Changing a nanobody against a chorismate mutase domain-containing protein

The target is a chorismate mutase domain-containing protein from Planctomycetota.

Target sequence: MLCGYNQAPWSCFCPTQPNSKMPRTADQILEESFLDVRAKLLAVAATLDRIDRAAEQTGGLSEAQVNRRAQVDAAIEICVGDGPDRAEKLQRLFSRTYQPEWRTTMHL

Starting nanobody, numbered sequentially rather than by an antibody scheme: QVKLQESGGGLVQPGESLTLSCAVSVRVSSLIALGWYRQAPGKQREMVASIFKGGTIIYLDSVKGRFTVSRDNTKNTVKLQMNSLKPEDTAIYYCNAIRLSDVRLYNYWGQGTQVTVSS

Nothing here has been measured: the structures and all effects on binding are a model's predictions.

1. The first candidate is G54F, at a CDR2 glycine that has no steady contact with the target. With this change, the starting design is predicted to be outperformed as a binder. The new ring lies against target D73 and E77, and binder I32 and K53 gain packing on the same residues, although CDR3 loses some contacts. Covering more of this helix probably accounts for the gain. G54F is carried forward in the running best.

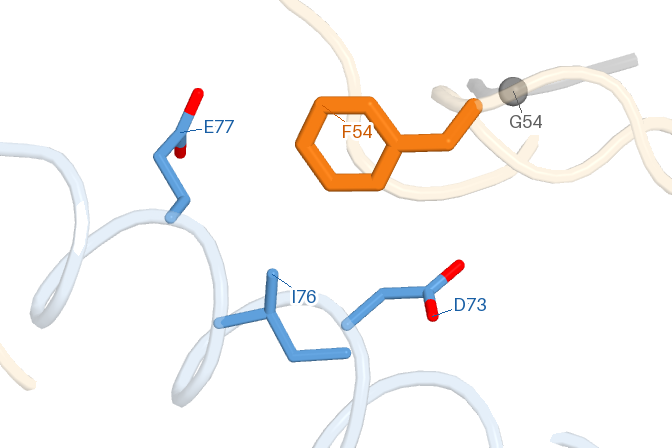
G54F beside target D73, I76 and E77, with the old residue in gray, the new side chain in orange and the target's residues in blue. Only one of the repeated predictions is pictured each time, with dashes for its possible hydrogen bonds; a bond that most other predictions lack is treated as absent in the text.

2. Next is Y59V/D102N. Binder Y59, in CDR2, makes a backbone hydrogen bond with target G60, and D102, in CDR3, forms a salt bridge with target R92. The pair is predicted to be neutral for binding and is set aside. Valine keeps the backbone bond, which needs no particular side chain. N102 only grazes R92, suggesting that the salt bridge is worth little.

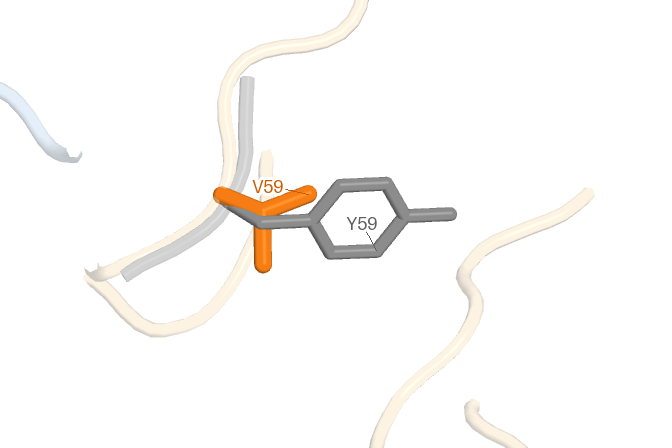
Y59V, with no target residue close enough to be drawn.

3. F52D/Y106Q replaces a CDR2 ring resting on target V66 and R69, and a CDR3 tyrosine with no steady contact. The modelled interface becomes weaker, so neither change is kept. D52 of the binder forms a salt bridge with target R69 but also sits against the like charge of D73, while Q106 stays out of contact. Repulsion and the missing ring are the likely costs, though the two changes are not separated.

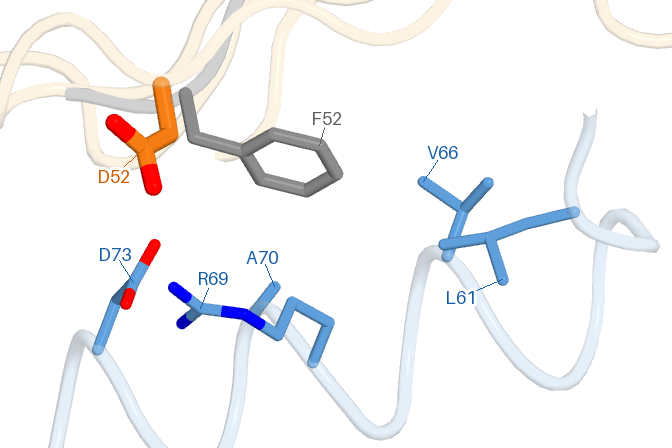
F52D among target L61, V66, R69, A70 and D73.

4. L105E alters a CDR3 leucine that sits against target A70, Q71 and A74. Judged against the running best, the variant's predicted hold is far looser, and it is dropped. The model cannot place this binder with confidence, so there are no new contacts to read. Presumably a carboxylate is too costly to bury against small nonpolar side chains.

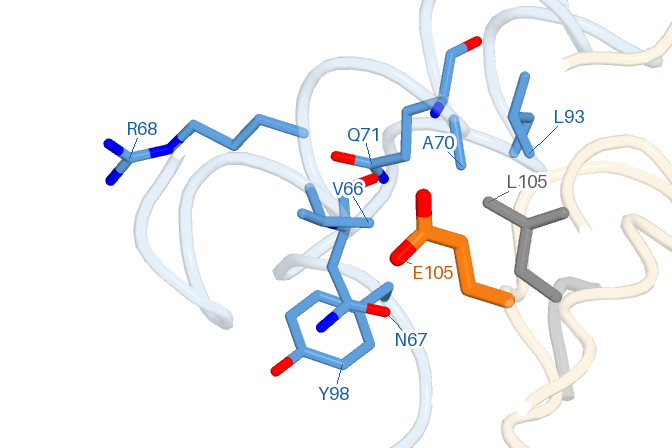
L105E, laid onto the earlier design's pose, with nearby target residues including N67, A70, Q71 and L93.

5. N107F changes the CDR3 asparagine that hydrogen-bonds to target N67. The variant is predicted to bind less favorably than the running best, which stands. The ring packs against N67 but cannot replace the hydrogen bond, and binder L105 loses touch with target A74. The extra bulk may be nudging the loop off its seat.

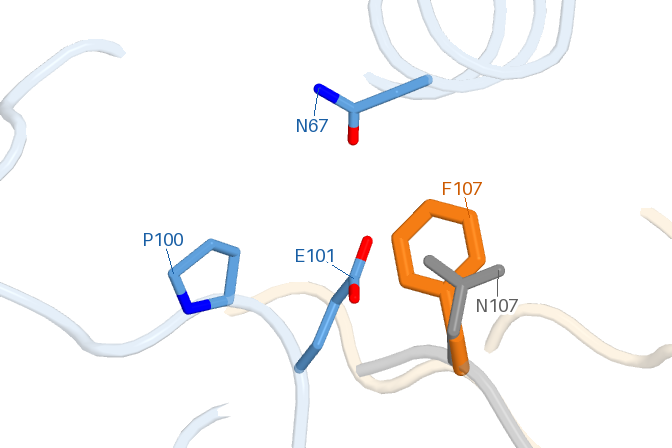
N107F near target N67, P100 and E101.

6. I98L/Y106D makes two changes in CDR3, where I98 rests on target A70 and Y106 has no steady partner. If both go ahead, the running best is predicted to be roughly matched, so it stays. L98 only brushes target V66, N67 and A70, and D106 finds no partner. Binder N107 loses its hydrogen bond, while the backbone at K53 and F54 gains bonds to target D73. These small shifts may cancel.

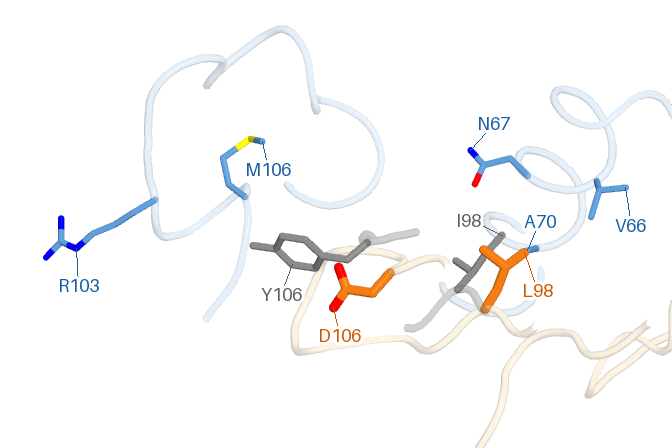
I98L/Y106D with target V66, N67, A70, R103 and M106.

7. I58Y changes a CDR2 isoleucine lying against target A55, G60 and L61. The change is predicted to be favorable for binding. Tyrosine keeps A55 and L61, reaches on to target I51 and R69, and hydrogen-bonds to target D52 and R69. A ring tipped with a hydroxyl seems well suited to a site that mixes nonpolar surface with charged groups. I58Y joins G54F in the running best.

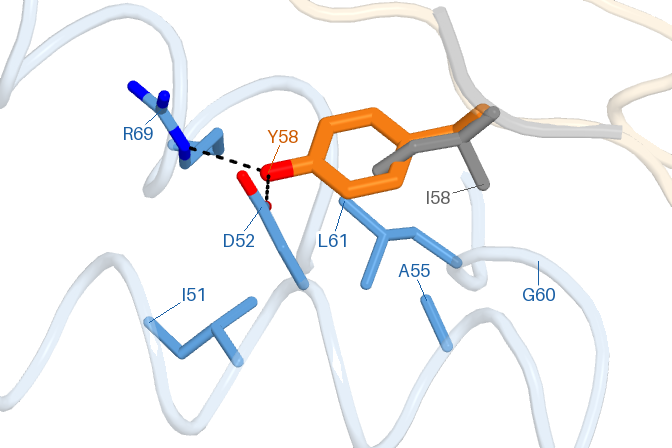
I58Y among target I51, D52, A55, G60, L61 and R69.

8. I32V shortens a CDR1 side chain that now touches target A70, D73 and A74. The computed interface becomes neither stronger nor weaker, and isoleucine stays. Valine holds only A70, and binder F54 slips off D73. Those outer contacts apparently add little.

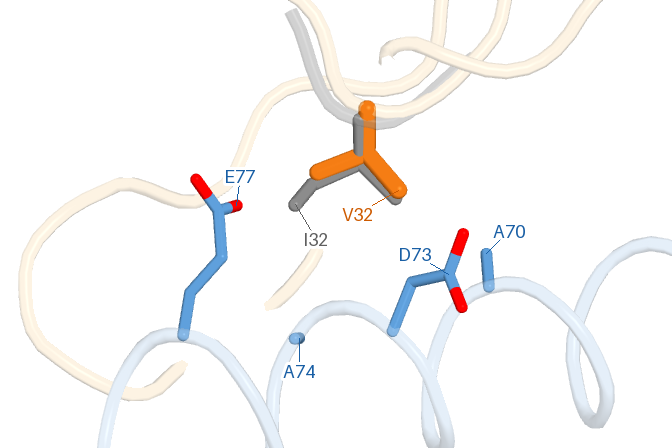
I32V facing target A70, D73, A74 and E77.

9. I98T returns to the CDR3 isoleucine resting on target A70. Against the running best, the modelled hold is far looser, and the change is discarded. Threonine makes only glancing contact with target A70 and Y98, and binder N107 loses its bond to N67. The leucine candidate had similar losses without the penalty, so contacts alone do not explain the drop. The position may need nonpolar bulk to support the loop.

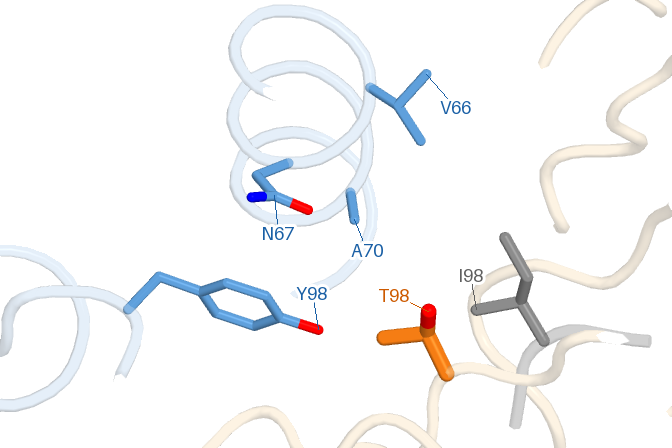
I98T near target V66, N67, A70 and Y98.

10. T56G removes a CDR2 side chain that by now only skims target D52 and R69. In the modelled complex, the variant is expected to bind about as favorably as the running best, and it is not adopted. Glycine skims the same residues. Binder F52, K53 and F54 gain contacts with target D73, while M47, K53 and Y58 shed some packing elsewhere. The threonine seems dispensable.

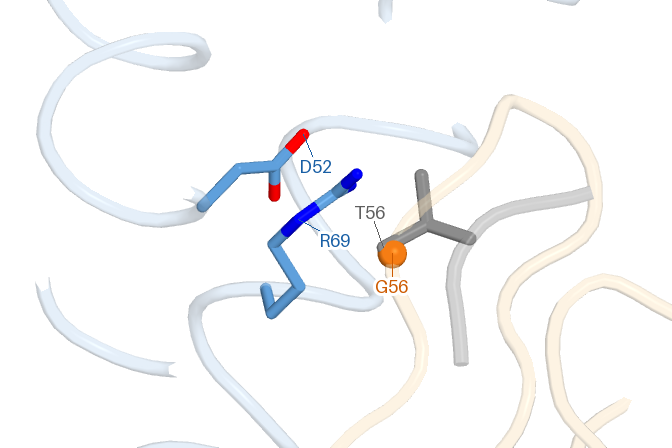
T56G beside target D52 and R69.

11. S50I/T56R enlarges two CDR2 residues: S50 lightly touches target V66, and T56 lightly touches target D52 and R69. With both in place, the running best is expected to be matched, and it is retained. I50 still hardly meets V66. R56 forms a salt bridge with target D52, but binder Y58 loses its packing on R69, which may offset the gain.

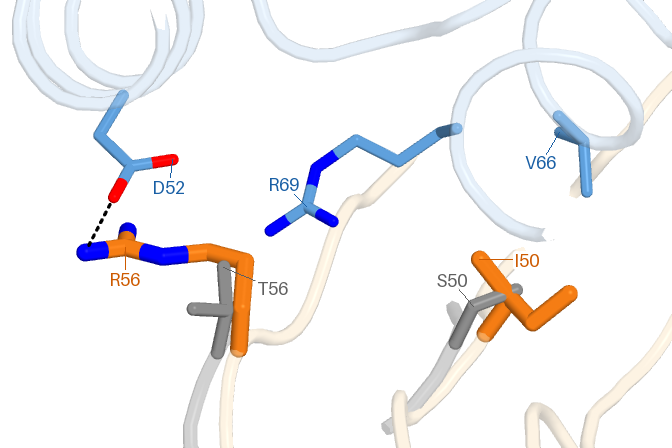
S50I/T56R with target D52, V66 and R69.

12. D102W swaps the CDR3 aspartate paired with target R92 for a large aromatic residue. The change is computed to be neutral for binding and is left out. Tryptophan makes only slight contact with target K89 and R92. As with asparagine, losing the salt bridge has no clear cost, perhaps because water competes for these charges.

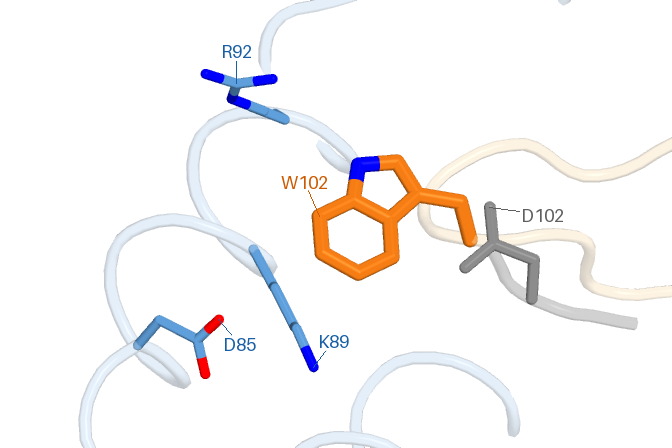
D102W near target D85, K89 and R92.

13. S101E/V103A changes CDR3 at a serine with no steady contact and a valine lying against target K89 and R92. Under this pair, the predicted interface becomes stronger. E101 has no steady partner either, but A103 keeps the packing and adds a backbone hydrogen bond with target L93. Binder D102 and R104 gain contacts with R92, and L100 with E77. The smaller side chain may let the loop settle closer, though neither change is tested alone. Both are carried forward.

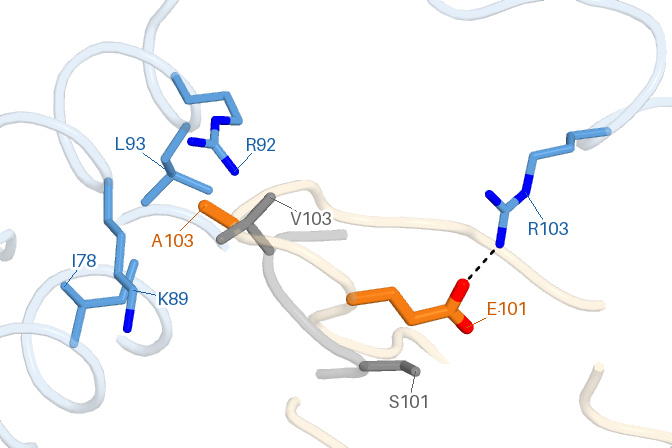
S101E/V103A with target I78, K89, R92, L93 and R103.

14. Y58A/E101S trims the tyrosine that spans target I51, D52, A55, L61 and R69, and restores serine at a position without steady contacts. The variant's predicted hold is looser than the running best's, and it is set aside. A58 touches only L61, and S101 still has no partner. The binder shifts, and its framework residues Y37 and R45 let go of target E63. Losing the tyrosine is the likelier cause, but E101S may contribute.

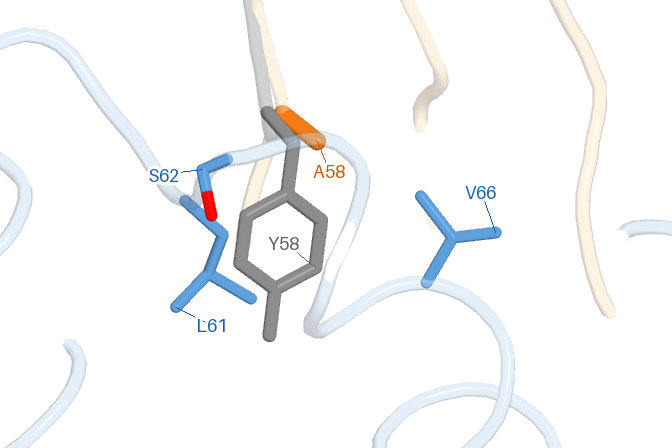
Y58A, with the old binder laid onto the new pose, near target L61, S62 and V66.

15. S29D puts a charge on a CDR1 serine that has no steady contact. The variant is predicted to bind about as favorably as the running best, which is unchanged. Aspartate finds no partner either, so the position probably lies outside the interface.

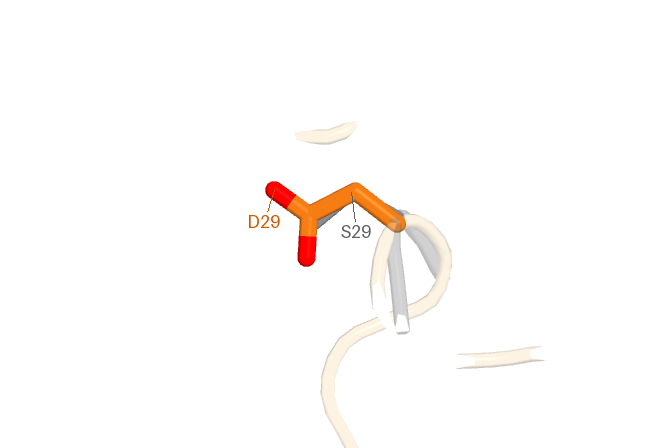
S29D, with no target residue near enough to be drawn.

16. F54G undoes the first change, removing the ring that now packs on target D73. If it goes ahead, the running best is predicted to be matched, and phenylalanine stays. Glycine makes no steady contact, and binder K53 loses its packing on target E77. The contacts do not explain why the ring helped earlier, though the changes at 58, 101 and 103 may have made it redundant.

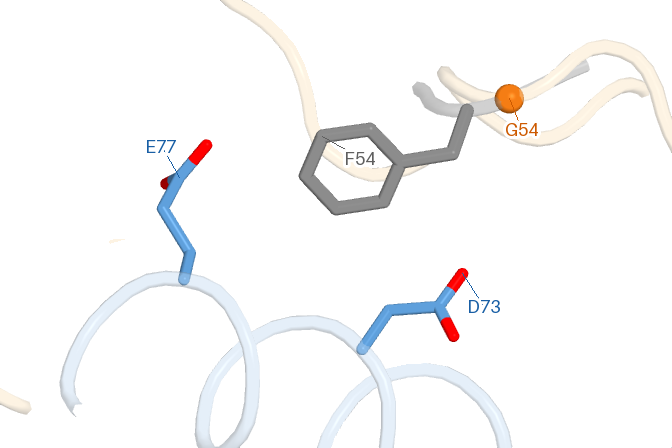
F54G beside target D73 and E77.

17. F52E replaces the CDR2 ring that now lies on target R69 and A70. The change is predicted to be unfavorable for binding and is not kept. Glutamate gives up that packing and sits near the like charge of target D73. Binder Y58 also loses its hydrogen bond to target D52, and framework D61 its contact with target G59. Together with the aspartate candidate, this suggests that an acid is a poor substitute for the ring.

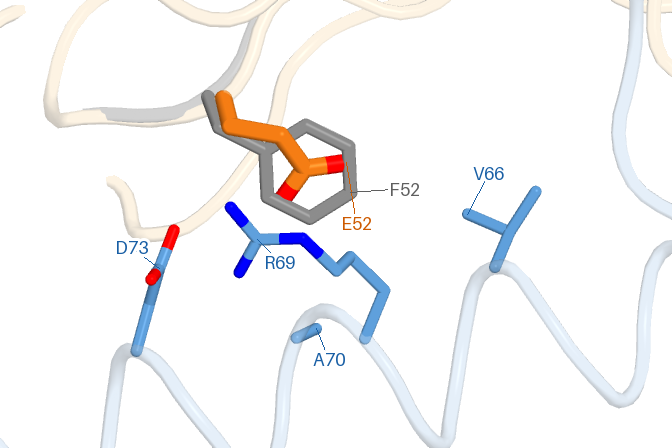
F52E facing target V66, R69, A70 and D73.

The best design overall is G54F/I58Y/S101E/V103A. It is predicted to bind far better than the starting nanobody, and its interface is modelled with confidence.

Final sequence: QVKLQESGGGLVQPGESLTLSCAVSVRVSSLIALGWYRQAPGKQREMVASIFKFGTIYYLDSVKGRFTVSRDNTKNTVKLQMNSLKPEDTAIYYCNAIRLEDARLYNYWGQGTQVTVSS

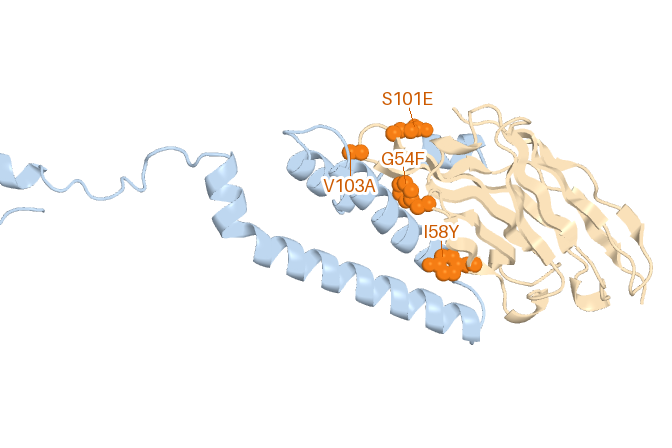
The final complex, with the target in pale blue, the binder in pale orange and the side chains that differ from the start as orange spheres.

For this target, the predictions favor nonpolar side chains over the helix face around A70 and A74: leucine at binder 105, isoleucine or leucine at 98, and phenylalanine at 52. They favor tyrosine at 58, where it can both pack and hydrogen-bond around target D52, L61 and R69, and asparagine over phenylalanine at 107, opposite target N67. Alanine at 103, tested only with glutamate at 101, goes with a closer fit of CDR3 against target R92 and L93. Phenylalanine at 54 is predicted to help early but appears optional later. Framework Y37, R45 and W109 also meet target E63, though none is varied.

Binder positions 29, 32, 50, 56, 59 and 102 tolerate the changes tried, and the salt bridges at 56 and 102 bring no clear predicted benefit. The predictions argue against an acid at 52, near target D73, and probably against trimming 58 to alanine. Above all, they argue against a polar side chain like threonine at 98 or a charged one like glutamate at 105.